Side-chain swaps in a nanobody against a Caulobacter RelE/ParE toxin

An arginine set between a leucine and a valine on a beta strand marks this site on the target, a RelE/ParE family toxin from a Caulobacter type II toxin-antitoxin system. Around it lie hydrophobic strand residues, charged helices and arginine-rich loops. All structures and binding outcomes here were computational estimates, and none was measured.

Target sequence: MQRRPRGFFKSSARPDPSTVPPRFVTTAKAEADLRDIFRQVVSDNGLSAASSVLRRLEAALPNLAAFPHLGRATRRGARVHSVKPWIIVYRPISGGVEVLRVLDGRRDLDALIGKKT

Starting nanobody: DVQLVESGGGSVQAGGSLRLSCAASGKISSLYAMGWFRQAPGKEREGVAAGDTGGYLEYYADSVKGRFTVSLDNAENTVYLQMNSLKPEDTALYYCAALSRSRYSYLNPEKYNYWGQGTQVTVSS

Numbering runs sequentially along each chain, without an antibody scheme. Every swap was in the nanobody, and each variant was compared with the parent sequence, the best design up to that point.

(1) L31W replaced a CDR1 leucine whose contacts were unknown, because the starting nanobody could not be placed reliably on the toxin. The swap was predicted to be beneficial and entered the parent sequence. Trp31 formed a backbone hydrogen bond to the toxin's Lys29. That bond does not explain a preference for tryptophan, though the larger side chain may have steadied the loop.

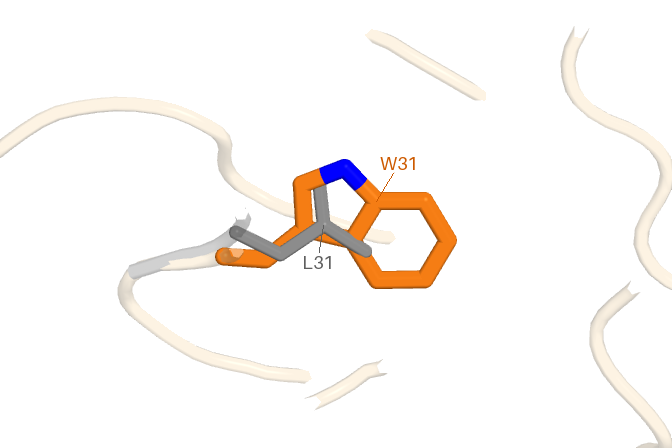
L31W, with no toxin residue near enough to draw; close-ups show old side chains in gray, new ones in orange and toxin residues in blue. In every panel, a dashed line is a polar contact in that particular model; the text goes by what most predictions agree on, which may be fewer bonds.

(2) Y106H changed a CDR3 tyrosine that hydrogen-bonded to the backbone of the toxin's Asp104. The predicted effect was neutral, and the parent sequence stood. His106 only grazed Asp104, which suggests that the bond mattered little at this stage or that histidine compensated in some other way.

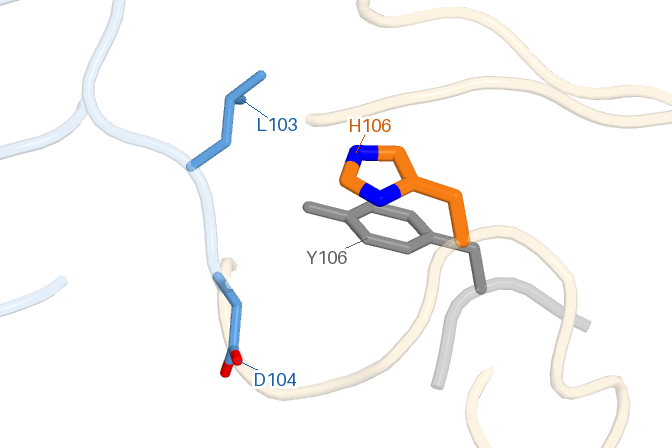
Y106H beside the toxin's Leu103 and Asp104.

(3) S105G removed the side chain of a CDR3 serine in faint contact with the toxin's Asp108. This was predicted to be strongly deleterious and was dropped. No reliable binding arrangement emerged. So small a contact hardly explains the loss; glycine may instead have made the loop too flexible.

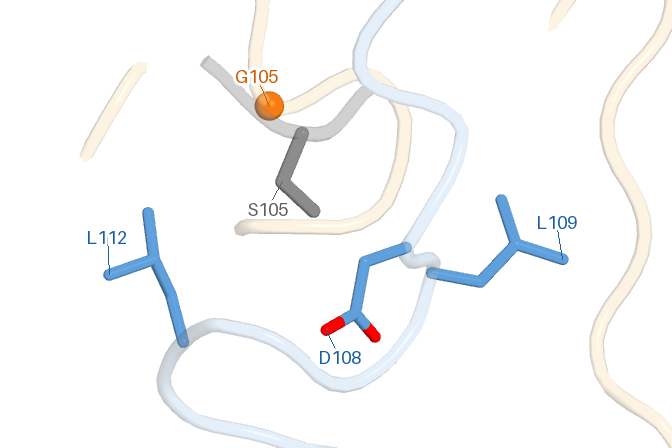
S105G, overlaid on the parent's pose, with the toxin's Asp108, Leu109 and Leu112.

(4) N108D put a negative charge on a CDR3 position that had no consistent contact with the toxin. It came out neutral in the prediction and was not kept. The new aspartate also lacked a partner, probably explaining the tolerance, although the nanobody's Tyr32 gained a hydrogen bond to the backbone of the toxin's Val102.

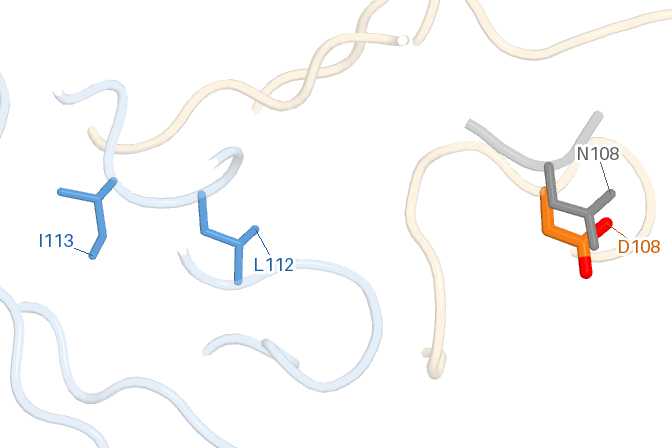
N108D with the toxin's Leu112 and Ile113.

(5) G55E and Y56L altered neighbors in CDR2. Gly55 had brushed the toxin's Arg75 and Arg76, while Tyr56 made a backbone hydrogen bond to its Thr74 and rested against Ala78, Val89, Leu100 and Arg101. The pair was predicted to be deleterious and was discarded. The variant had no dependable placement. Leucine may have covered that largely hydrophobic patch less well than a flat ring, but the loss of glycine could equally have been responsible.

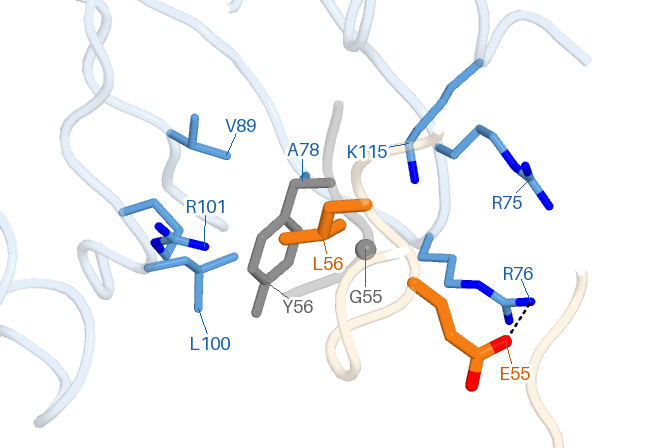
G55E and Y56L among the toxin's Arg75, Arg76, Ala78, Val89, Leu100 and Arg101.

(6) S105G was combined with K111D, a charge reversal in CDR3. Ser105 had lightly touched the toxin's Asp108, and Lys111 had no regular partner. A deleterious effect was predicted, and neither swap was retained. The binding arrangement was again uncertain. S105G alone had been enough to cause that, so the milder decline here says little about Asp111.

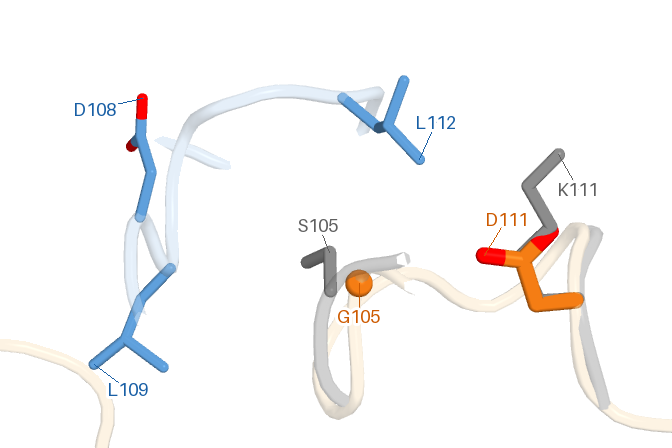
S105G and K111D, overlaid on the parent's pose, with the toxin's Asp108, Leu109 and Leu112.

(7) G55T and Y56I introduced two beta-branched residues, replacing the glycine beside the toxin's Arg75 and Arg76 and the tyrosine on its Val89 and Leu100 patch. Together they were predicted to be strongly deleterious, so the parent sequence stayed. The nanobody could not be positioned reliably. Branching near the backbone may have strained CDR2, or the ring may have been missed; the variant cannot separate these effects.

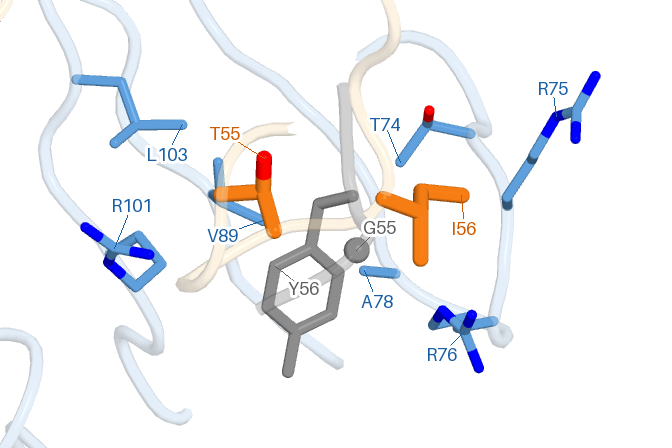
G55T and Y56I, overlaid on the parent's pose, near the toxin's Thr74, Arg75, Arg76, Val89 and Arg101.

(8) Y32T and S105N changed CDR1 and CDR3 together. Tyr32 had leaned on the toxin's Leu103 and hydrogen-bonded to its Asp104 backbone, while Ser105 skimmed its Asp108. The combination was predicted to be beneficial, and both swaps joined the parent sequence. The nanobody shifted, with Thr32 and Asn105 making backbone hydrogen bonds to the toxin's Arg101 and Asp104, respectively. The nanobody's Ser30, Arg101 and Tyr106 gained contacts with the toxin's Lys29, Asp36 and Leu103, in that order, while Thr53 lost its bond to the toxin's Arg101. A smaller residue at 32 may have allowed a better seating, but neither swap can be credited alone.

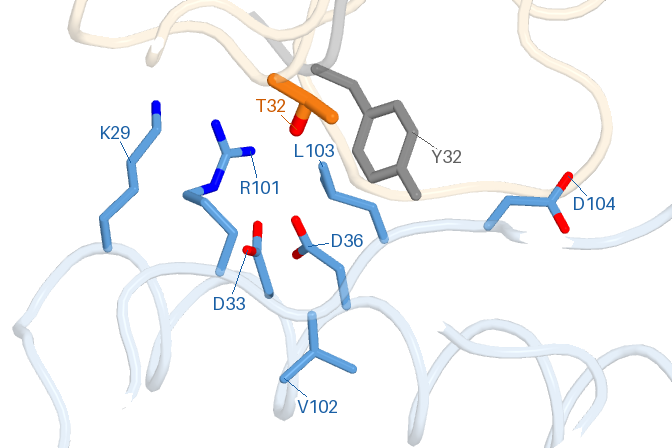
Y32T near the toxin's Lys29, Asp33, Asp36, Arg101, Leu103 and Asp104.

(9) G55A added a methyl group beside the toxin's Arg75 and Arg76, and Y104H shrank a CDR3 ring that lay against its Gln40, Trp86 and Asp104. The prediction was strongly deleterious, and the pair was set aside. No trustworthy pose remained. Either a restricted CDR2 backbone or a smaller packing surface in CDR3 could account for this.

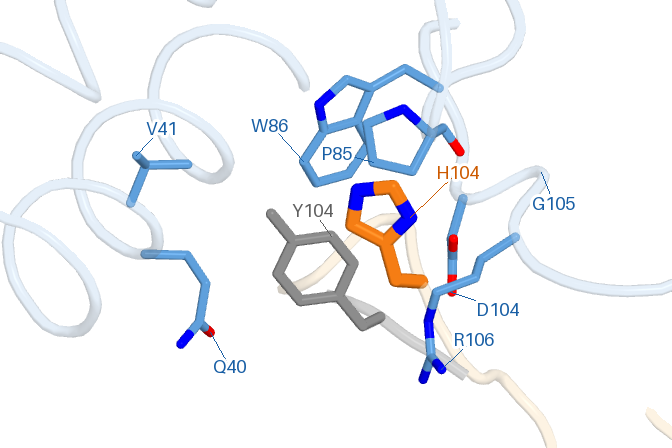
Y104H, overlaid on the parent's pose, near the toxin's Gln40, Trp86, Asp104 and Arg106.

(10) Y59L replaced a CDR2 tyrosine that hydrogen-bonded to the backbone of the toxin's Asp104 and touched its Leu112. This swap was predicted to be strongly beneficial and was carried forward. Leu59 settled against the toxin's Asp108. The nanobody's Thr53 regained its bond to the toxin's Arg101, and Leu57 moved off the toxin's Leu103 to meet Thr74 and Val80. The contacts that the nanobody's Ser30 and Arg101 had gained in variant 8 disappeared. Leucine is no natural partner for aspartate, so the benefit probably came from letting the rest of CDR2 fit more closely.

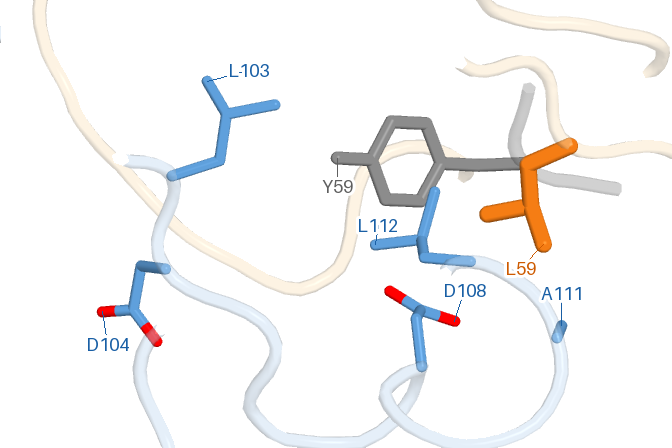
Y59L with the toxin's Leu103, Asp104, Asp108, Ala111 and Leu112.

(11) L57Y enlarged a CDR2 leucine nestled among the toxin's Thr74, Val80, Val89 and Leu112. Predicted to be strongly deleterious, it was not adopted. Tyr57 kept Val80 but otherwise lay against the toxin's Ile87 and Leu103. The nanobody's Leu59 and Asn105 lost the toxin's Asp108, and Tyr104 exchanged the toxin's Arg107 for Asp44. Despite other new CDR3 contacts, the ring seems to have been too bulky to preserve the fit.

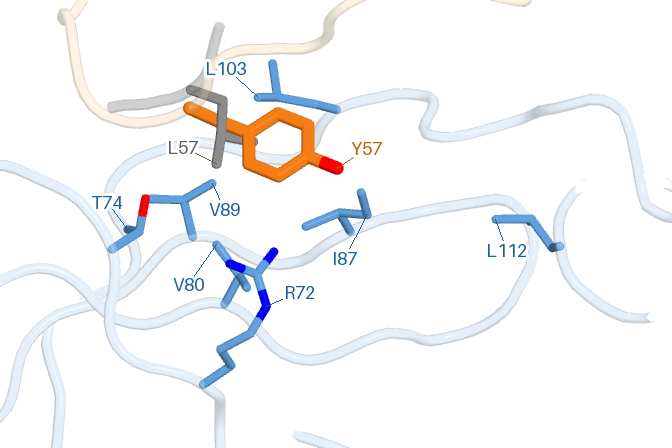
L57Y among the toxin's Thr74, Val80, Ile87, Val89, Leu103 and Leu112.

(12) R103T shortened a CDR3 arginine that only just reached the toxin's Gln40 and Asp104. The modelled effect was strongly deleterious, leaving the parent sequence unchanged. Thr103 and the backbones of the nanobody's Ser102 and Tyr104 all hydrogen-bonded to the toxin's Asp104 backbone, and Leu59 reached its Ala111. However, Thr53 lost the toxin's Arg101, and Leu57 lost its Val80 and Val89. The extra CDR3 bonds apparently could not repay the disruption of CDR2.

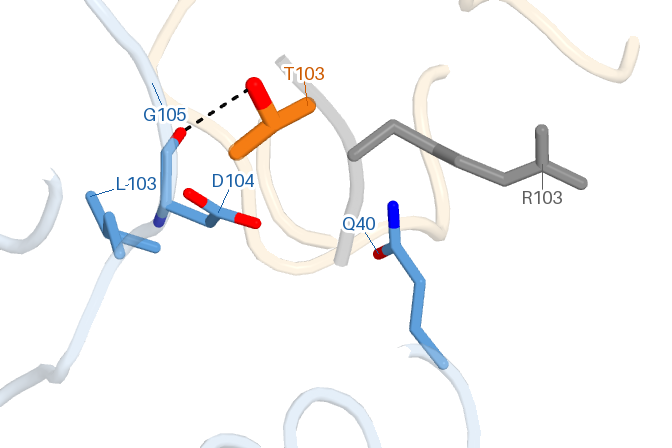
R103T beside the toxin's Gln40, Leu103, Asp104 and Gly105.

(13) Y104R put a positive charge in place of the CDR3 ring that now rested on the toxin's Asp104, Arg106 and Arg107. It was predicted to be strongly deleterious and went no further. The new arginine formed salt bridges with the toxin's Asp44 and Asp104, but sat close to its Arg106 and no longer packed on Arg107. Repulsion and the loss of the ring plausibly outweighed the salt bridges.

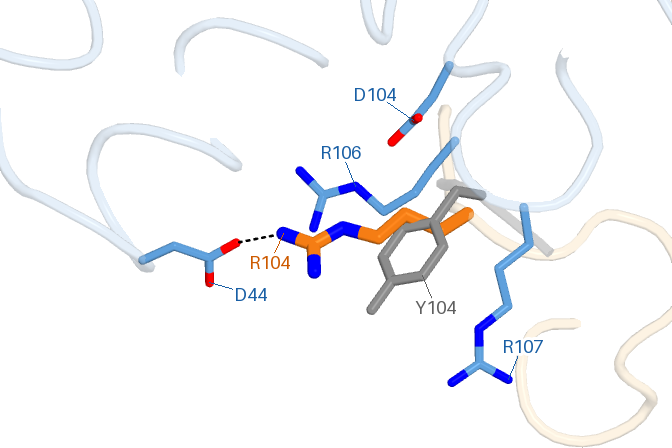
Y104R with the toxin's Asp44, Asp104, Arg106 and Arg107.

(14) D52L removed a CDR2 salt bridge to the toxin's Arg101. It came with Y106R, replacing a CDR3 tyrosine that packed on the toxin's Asp104 and Leu112 and made hydrogen bonds to its Asp104 and Asp108. A strongly deleterious outcome was predicted, and both swaps were abandoned. The variant had no reliable placement. Leaving an arginine without its counter-charge and putting a charge beside a leucine could each be costly, and their shares are unknown.

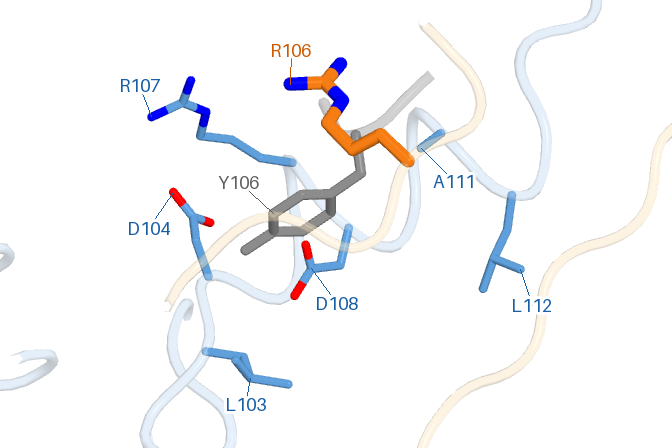
Y106R near the toxin's Leu103, Asp104, Arg107, Asp108 and Leu112.

(15) T32Q lengthened the CDR1 residue with a backbone hydrogen bond to the toxin's Arg101, and G55D placed an acid where glycine had grazed its Arg75 and Arg76. The two were predicted to be strongly deleterious and were not retained. No convincing arrangement was found, despite the apparent charge match. Crowding at 32 or loss of the glycine could have been the cause.

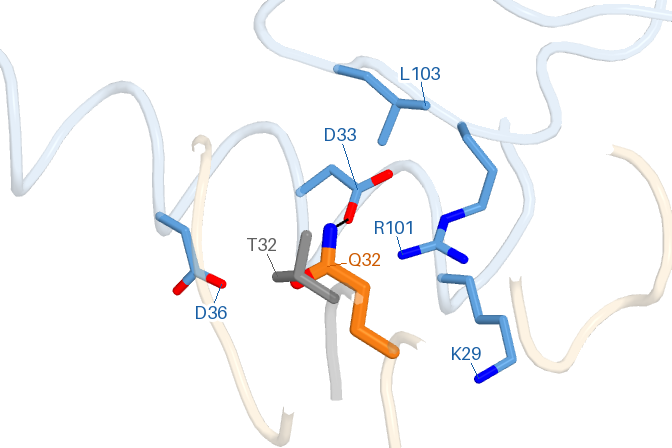
T32Q near the toxin's Lys29, Asp33, Asp36, Arg101 and Leu103.

(16) G55Y, on its own, put a large ring on the CDR2 position that brushed the toxin's Arg75 and Arg76. The swap was predicted to be strongly deleterious and was left out. The nanobody again lacked a dependable pose. Every replacement of Gly55 had now shared that result, suggesting that the loop needs glycine's backbone freedom or small size, although only this variant isolated the position.

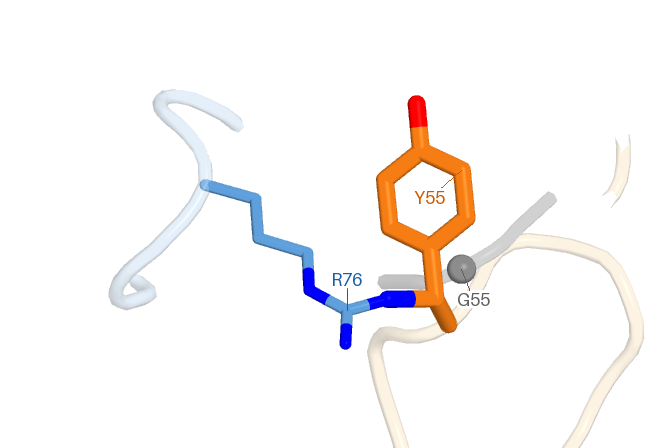
G55Y beside the toxin's Arg76.

The best design was variant 10, carrying L31W, Y32T, Y59L and S105N. Its predicted binding was far better than that of the starting nanobody, and its interface was modelled with confidence.

Final nanobody: DVQLVESGGGSVQAGGSLRLSCAASGKISSWTAMGWFRQAPGKEREGVAAGDTGGYLELYADSVKGRFTVSLDNAENTVYLQMNSLKPEDTALYYCAALSRSRYNYLNPEKYNYWGQGTQVTVSS

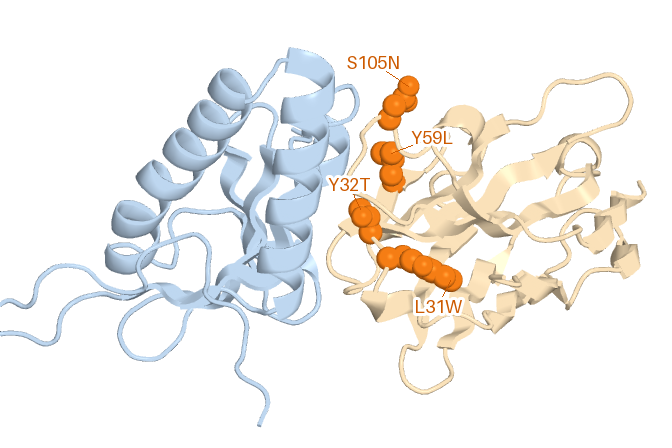
The final complex, with the toxin in pale blue, the nanobody in pale orange and the side chains that differ from the start as orange spheres.

Against this toxin, the predictions favor a closely fitted CDR2. The nanobody's Asp52 and Thr53 supply an acid and a hydroxyl for the toxin's Arg101, and Glu58 pairs with its Arg75, though none of these was tested alone. Tyr56 and Leu57 cover the hydrophobic strand surface around the toxin's Val80, Val89 and Leu100. Glycine is favored at nanobody position 55, and leucine over tyrosine at both 57 and 59.

In CDR3, the predictions favor an uncharged ring at 104 against the toxin's Asp104, Arg106 and Arg107, with Arg103 retained. Asn105 and Tyr106 make backbone hydrogen bonds to the toxin's Asp108, although histidine was tolerated at 106 in an earlier parent. In CDR1, Trp31 and Thr32 make backbone bonds to the toxin's Lys29 and Arg101, with threonine supported only in combination with Asn105. The changes to avoid are a side chain at nanobody position 55, extra bulk at 57, arginine at 104, glycine at 105, and new polar contacts gained at the expense of CDR2 packing.